Editing an antibody Fv against a DUF4325 domain

The target is a bacterial DUF4325 domain-containing protein, or possibly one domain of it: MTFFALKEFGSVLTGREYGKTIYGTLAEKLVHPAGLDFEGVESMGSSFGDEIVIPIARDQGNKIVVRNANQVITSCLMDIAEENQISIEIELRH

The starting Fv, numbered sequentially along each chain: VH: QVQLVESGGGVVQPGGSLRLSCAASGFTFSDDTLHWVRQVPGKGLEWVAIIYSKGFIFYYADSVQGRFTISRDNSKKTLFLRMNSLRAEDTAVYYCAKDDEDGNPLAYWGQGTLVTVSS VL: DIQMTQSPSTLSASVGDRVTITCRASQGNIDGFAWYQQKPGKAPKLLIYKAITLASGVPSRFSGSGSGTEFTLTITSLQPEDFATYYCQQSDLEITFGQGTKVEIK

Folding the sequences together gives this model.
Amino acid sequence: MTFFALKEFGSVLTGREYGKTIYGTLAEKLVHPAGLDFEGVESMGSSFGDEIVIPIARDQGNKIVVRNANQVITSCLMDIAEENQISIEIELRH
Amino acid sequence: QVQLVESGGGVVQPGGSLRLSCAASGFTFSDDTLHWVRQVPGKGLEWVAIIYSKGFIFYYADSVQGRFTISRDNSKKTLFLRMNSLRAEDTAVYYCAKDDEDGNPLAYWGQGTLVTVSS
Amino acid sequence: DIQMTQSPSTLSASVGDRVTITCRASQGNIDGFAWYQQKPGKAPKLLIYKAITLASGVPSRFSGSGSGTEFTLTITSLQPEDFATYYCQQSDLEITFGQGTKVEIK
Repeated sequence: MTFFALKEFGSVLTGREYGKTIYGTLAEKLVHPAGLDFEGVESMGSSFGDEIVIPIARDQGNKIVVRNANQVITSCLMDIAEENQISIEIELRH
Repeated sequence: QVQLVESGGGVVQPGGSLRLSCAASGFTFSDDTLHWVRQVPGKGLEWVAIIYSKGFIFYYADSVQGRFTISRDNSKKTLFLRMNSLRAEDTAVYYCAKDDEDGNPLAYWGQGTLVTVSS
Repeated sequence: DIQMTQSPSTLSASVGDRVTITCRASQGNIDGFAWYQQKPGKAPKLLIYKAITLASGVPSRFSGSGSGTEFTLTITSLQPEDFATYYCQQSDLEITFGQGTKVEIK
């Protein structure tokens, strides 16, 4: 499983258009199954998260593994997961 | 009145598997965060896993990551723990627990089910 | 990984005593903090959550204090039913318990 480090795009990740741009960058490198690494990310907006999490999860059975999500990120991920029927396993340390 | 009743404990050899169940009543099961917590007889408490109310977010203690699977069936008001690749250090009483409606942690506990991993 | 260290590990006391148990976290900024009481053969019972708030039905002789890395449970007048083992617990994403403090009859 390949994990993409989101801290390369900032510690506060917001905005739907930014999410689309970042997904476009990641899509060139995607090998499924893919996961996301939130080390160094302090917060994320639901619009940004939608544009990253949903398309990755849809291409791998509606599931995704994420690493190093703090409580703020986990709360955002919960909303995305419930609204979109996506299973998210959180790995607490990596 | 909240009730949590664990079952499925027993004796198993190292490398074996077990599936624990927790039957719930007295609350709206689909609204609550649920956990597994274990305790080696005569020792302290160790949190094992959490699953959120709709079953979409879940995670594990480092000691069981990759070996245990938490799941829930809200229609049957049941929480599960599938334990694979069991080790001697997994020997413990396993408790099902839930947060209360205000999100206070581990407010209600079952009476536990004993898992013994022994040759 | 957050480690929670309780002290003392064992405490001998008499009915009526004031008892203090301390819990120290290896890292600061503990977001959720709780205390539990456990009697032999029973499941733990929540006493205090958010460091200072008494759970429903818990007698007012129990109190919690502290912030950051150091937290304290106090029983102001120990009763016979208070002889038990006490656990502290933090709940960030990971949930971690202290090793326990056994309160025994002197």

All structures and binding effects here are a model's predictions, not measurements.

The first variant combines VH F56L and VL L93Q. In CDR-H2, F56 rests against target A81, E82, Q85 and I86, and its backbone hydrogen-bonds to I88. In CDR-L3, L93 lies against target N70, Q71, T74 and L92. Predicted affinity decreases, so the starting design remains the parent sequence. L56 keeps the backbone bond but no longer reaches Q85 or I86, while Q93 trades packing for hydrogen bonds to T74 and the A69 backbone. The new bonds apparently do not repay the lost packing, though either edit could be responsible.

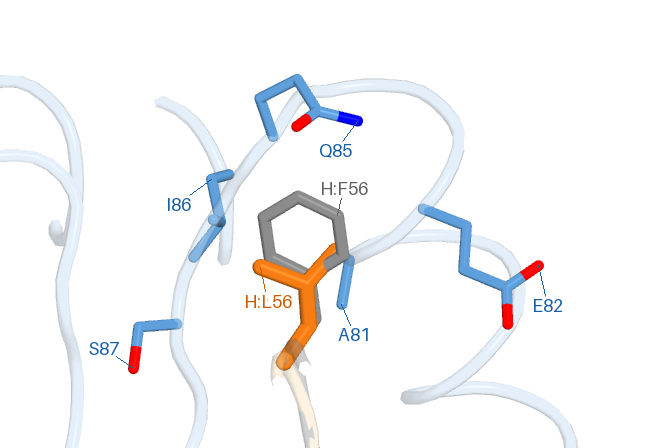
VH F56L beside target A81, E82, Q85 and I86, with the old side chain gray, the new one orange and the target blue. Only one of the repeated predictions is pictured each time, with dashes for its possible hydrogen bonds; the text follows the consensus of the predictions, so the two can differ.

Next come VL F33M and E94D. F33, in CDR-L1, makes no lasting contact with the target, whereas E94 touches target L92 and forms a salt bridge with R93. The calculation disfavors the pair. Neither new residue holds a contact. Aspartate keeps the charge but is one methylene shorter, probably too short here, although an indirect effect of M33 is possible.

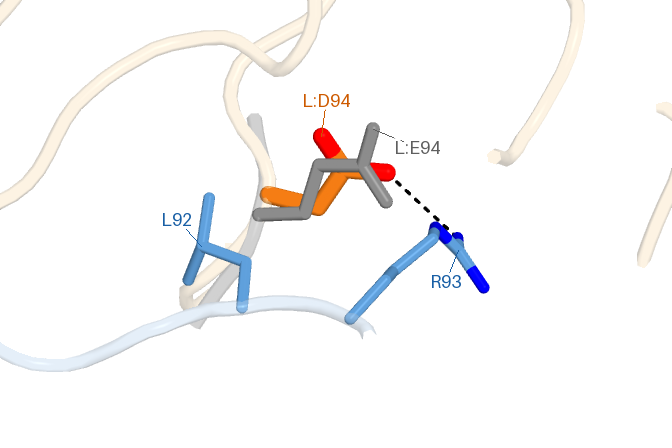
VL E94D with target L92 and R93.

VH F58L is paired with VL E94G, at the salt-bridge position. F58 lies against target I88 and E89 and makes backbone hydrogen bonds to I88 and I90, as one strand pairs with another. This variant is much less likely to bind, by the model, which finds no reliable complex. Leucine may support the pairing less well than a flat ring, and glycine cannot form the salt bridge.

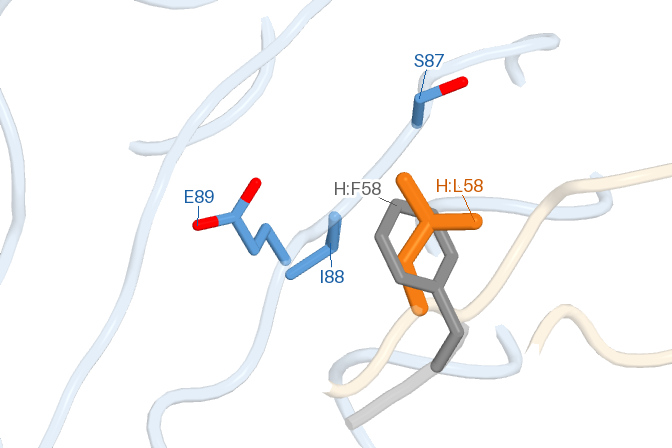
VH F58L with target S87, I88 and E89.

VH K54L and Y59H both alter CDR-H2, where K54 leans on target E82 and Y59 covers I90 and L92. Together they are predicted to be very harmful. The binder's placement becomes uncertain, so there are no new contacts to read. Leucine removes a positive charge near an acidic residue, and the smaller, more polar histidine is plausibly a poorer cover for hydrophobic side chains.

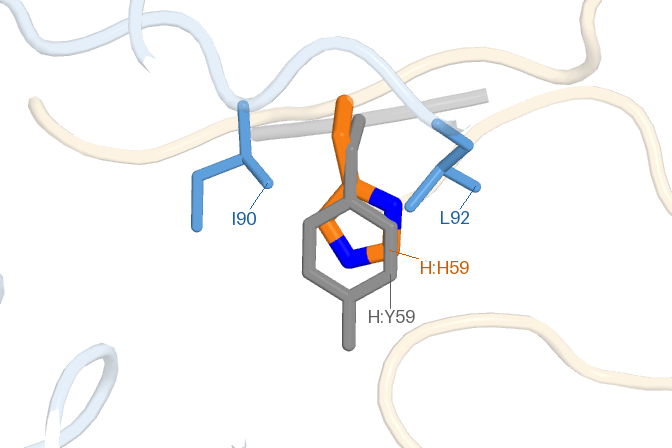
VH Y59H with target I90 and L92.

VL L93I and E94R change the neighbors that share target L92, with L93 also touching N70, Q71 and T74, and E94 pairing with R93. The edits are expected to reduce affinity sharply, and no convincing complex emerges. Arginine could repel target R93, while isoleucine branches closer to the backbone than leucine and may fit differently.

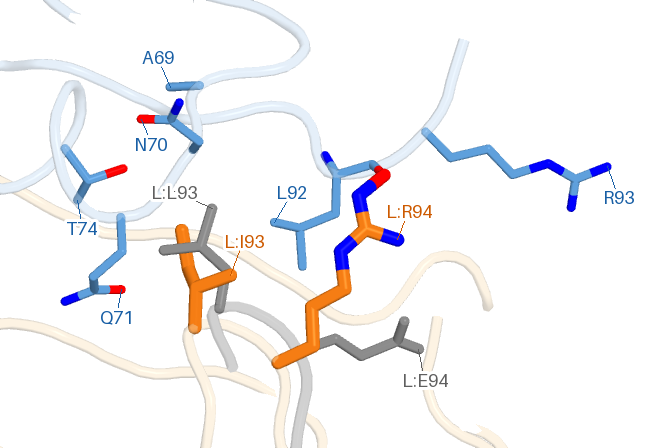
VL L93I and E94R with target N70, Q71, T74, L92 and R93.

VH F58L returns, now with VL D92G. F58 lies along the target strand at I88 and E89, while D92 only grazes Q71. Predicted affinity falls steeply, again without a dependable structure. Two variants sharing F58L have now fared alike, which casts suspicion on losing the ring, though glycine could loosen CDR-L3 in both.

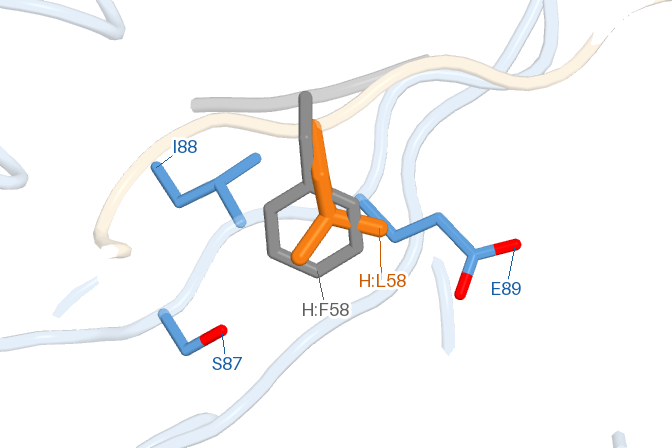
VH F58L with target S87, I88 and E89.

Another variant carries VH Y52P and Y59I. Y52 sits against M78 on the target helix, and Y59 against I90 and L92. The calculation strongly disfavors it and cannot settle on a binding mode. Proline may distort CDR-H2 as well as giving up the ring on M78. Isoleucine is hydrophobic, but perhaps lacks tyrosine's reach.

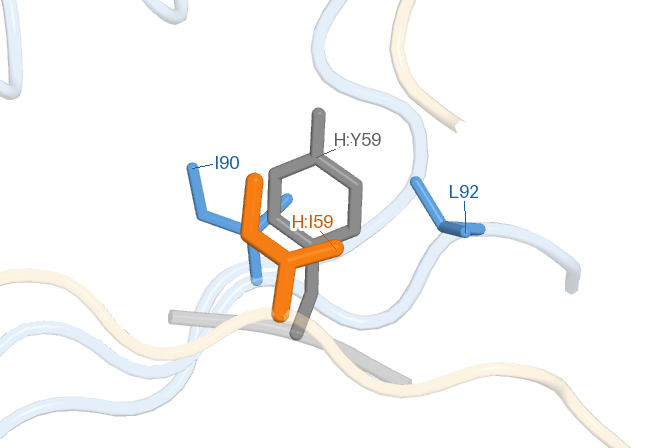
VH Y59I with target I90 and L92.

VH K54R and VL L93F enlarge the residue beside target E82 and the one nestled among N70, Q71, T74 and L92. By the model, binding becomes far less likely, with no trustworthy placement. Because arginine preserves the charge, crowding by phenylalanine is the more tempting explanation, but the edits are not tested apart.

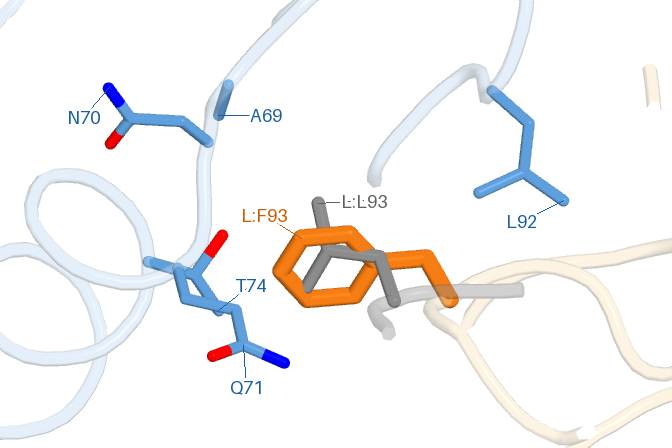
VL L93F with target N70, Q71, T74 and L92.

VH F56K and F58W replace the rings that touch target A81, E82, Q85 and I86, and I88 and E89, respectively. The combination is predicted to be harmless but no real help, and the parent sequence stays. Both positions keep their backbone bonds. K56 packs only against Q85, while W58 lies against S87 and E89 and adds a hydrogen bond to E89. Nearby, VH I57 shifts from target I88 to I90. A gain at 58 may be offsetting a loss at 56.

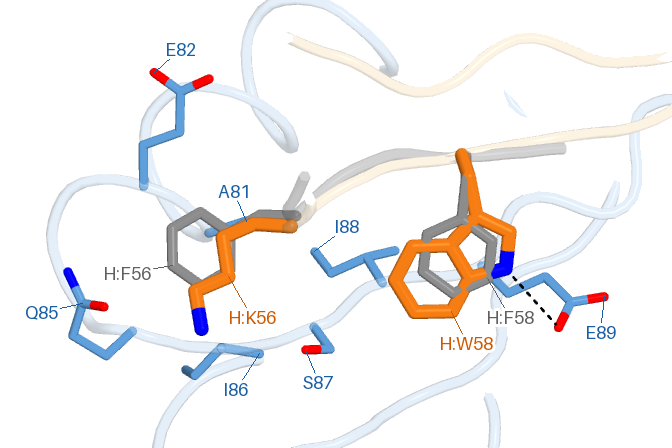
VH F56K and F58W with target A81, E82, Q85, I86, S87, I88 and E89.

VH F58W is then combined with I57L. F58 runs along target I88 and E89, and I57 fits between helix and strand, touching L77, M78, A81 and I88. Predicted affinity increases, and this variant becomes the parent sequence. L57 gives up A81 but reaches I90 while keeping L77, M78 and I88. W58 again touches S87 and hydrogen-bonds to E89, with the backbone pairing intact. Leucine seems to suit this hydrophobic groove, and tryptophan offers a broad ring with a hydrogen-bond donor, but neither can take the credit alone.

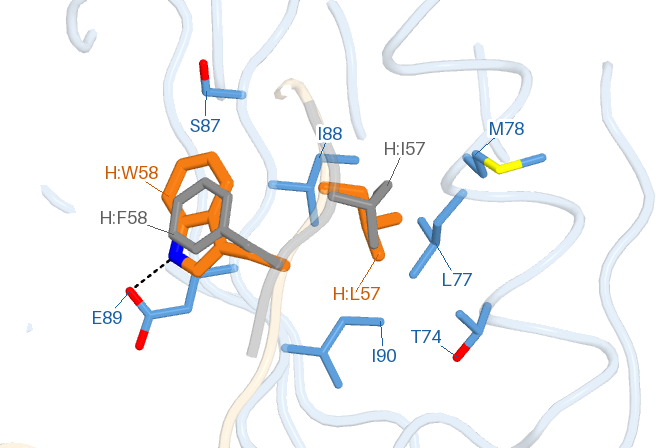
VH I57L and F58W with target L77, M78, S87, I88, E89 and I90.

On this background, VH L57S and Y59R replace the leucine against target L77, M78, I88 and I90 and the tyrosine over I90 and L92. They are expected to reduce affinity greatly, and the model loses confidence in the complex. Serine would probably leave the groove underfilled, and arginine would bring a charge to a nonpolar patch.

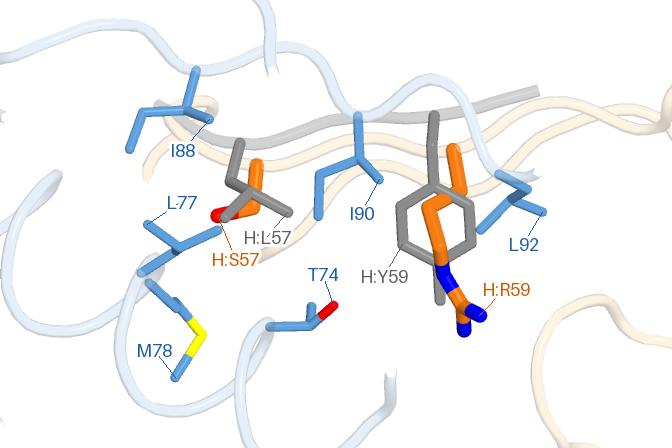
VH L57S and Y59R laid onto the parent sequence's pose, with target L77, M78, I88, I90 and L92.

VH K54Y comes with VH G103T. K54 touches target E82, while G103, in CDR-H3, has no persistent contact. The pair is predicted to be helpful, and both edits join the parent sequence. Y54 only brushes E82 and T103 makes no stable contact, but VH S53 now hydrogen-bonds to E82. A small adjustment of CDR-H2 may allow that bond, or threonine may stiffen CDR-H3. The contacts do not reveal which edit matters, but a positive charge at 54 appears unnecessary.

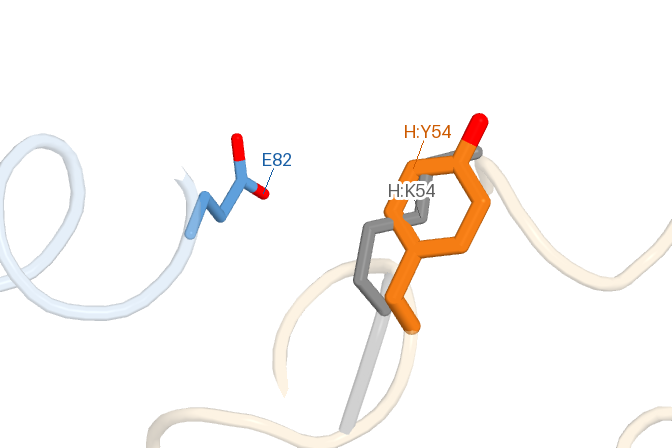
VH K54Y with target E82.

VH W58Y and Y59K follow. W58 now lies against target S87, I88 and E89, with its backbone bonds and its hydrogen bond to E89, and Y59 still covers I90 and L92. The variant is heavily disfavored by the calculation, which yields no credible arrangement. Tyrosine keeps a ring at 58, so lysine on the hydrophobic patch seems the likelier cause, though losing tryptophan may contribute.

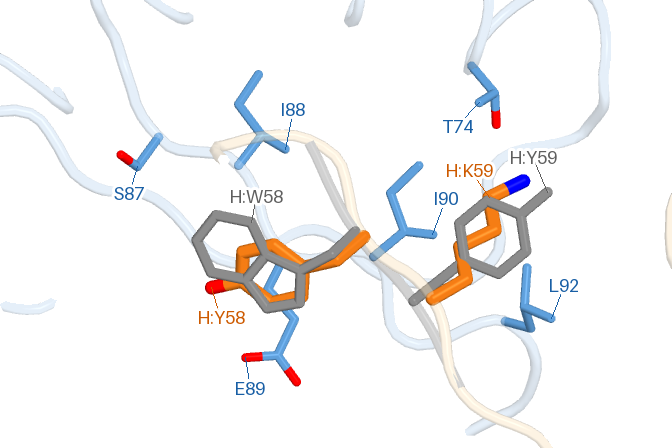
VH W58Y and Y59K laid onto the parent sequence's pose, with target S87, I88, E89, I90 and L92.

VL L93H and E94W put rings into CDR-L3. L93 retains its contacts with target N70, Q71, T74 and L92, while E94 by now touches L92 without the salt bridge. Predicted affinity drops a long way, and the complex is poorly defined. Histidine may fit leucine's site badly, and tryptophan may be too bulky beside it.

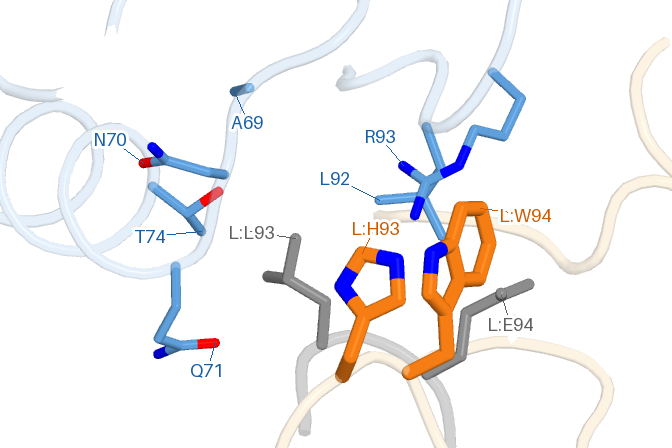
VL L93H and E94W laid onto the parent sequence's pose, with target N70, Q71, T74, L92 and R93.

VL S91T is tried with L93Q. S91 has no regular target contact, and L93 occupies its site by target N70, Q71, T74 and L92. The model rates binding as much less likely and gives no firm placement. Glutamine at 93 allowed a defined complex in the first variant, so threonine or the other sequence differences may add to the cost of losing leucine.

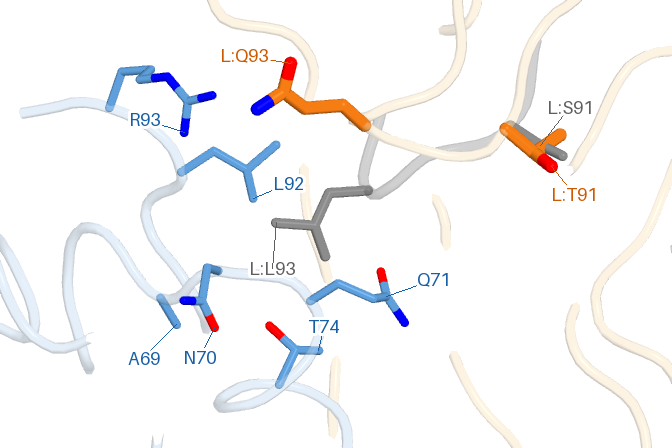
VL S91T and L93Q laid onto the parent sequence's pose, with target N70, Q71, T74 and L92.

The best design carries VH K54Y, I57L, F58W and G103T, with VL unchanged. It has a confidently modelled interface and is predicted to be far more likely to bind than the start: VH: QVQLVESGGGVVQPGGSLRLSCAASGFTFSDDTLHWVRQVPGKGLEWVAIIYSYGFLWYYADSVQGRFTISRDNSKKTLFLRMNSLRAEDTAVYYCAKDDEDTNPLAYWGQGTLVTVSS VL: DIQMTQSPSTLSASVGDRVTITCRASQGNIDGFAWYQQKPGKAPKLLIYKAITLASGVPSRFSGSGSGTEFTLTITSLQPEDFATYYCQQSDLEITFGQGTKVEIK

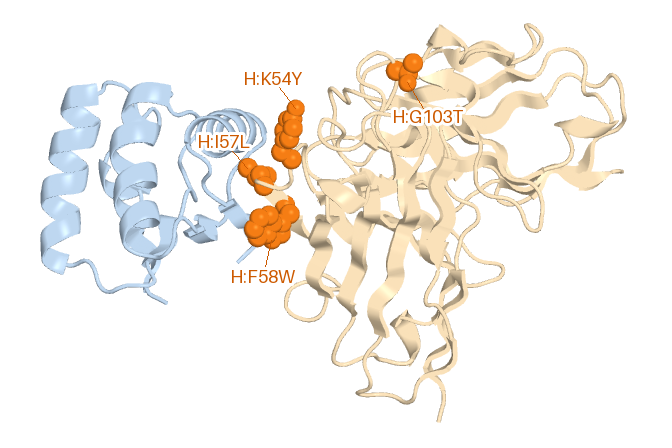
The final complex, with the target pale blue, the binder pale orange and side chains that differ from the start as orange spheres.

The predictions favor a binder whose CDR-H2 pairs with the target strand, through backbone bonds from VH 56 and 58 to target I88 and I90. Around that pairing they favor leucine at VH 57 in the groove of target L77, M78, I88 and I90, together with tryptophan at VH 58 along S87 to E89. The best design also keeps aromatic rings at VH 52 on target M78, VH 56 on A81, E82 and Q85, and VH 59 on I90 and L92. Polar partners meet the target's acids, with VH S53 bonding to E82, and VH W58 and Q65 to E89. In VL, L93 fits among target N70, Q71, T74 and L92, and E94 adds contact with L92.

The predictions argue against leucine at VH 58, a small polar residue at VH 57, proline at VH 52, and the replacements tried at VH Y59, VL L93 and VL E94. Since every variant carries paired edits, these preferences for single positions remain inferences.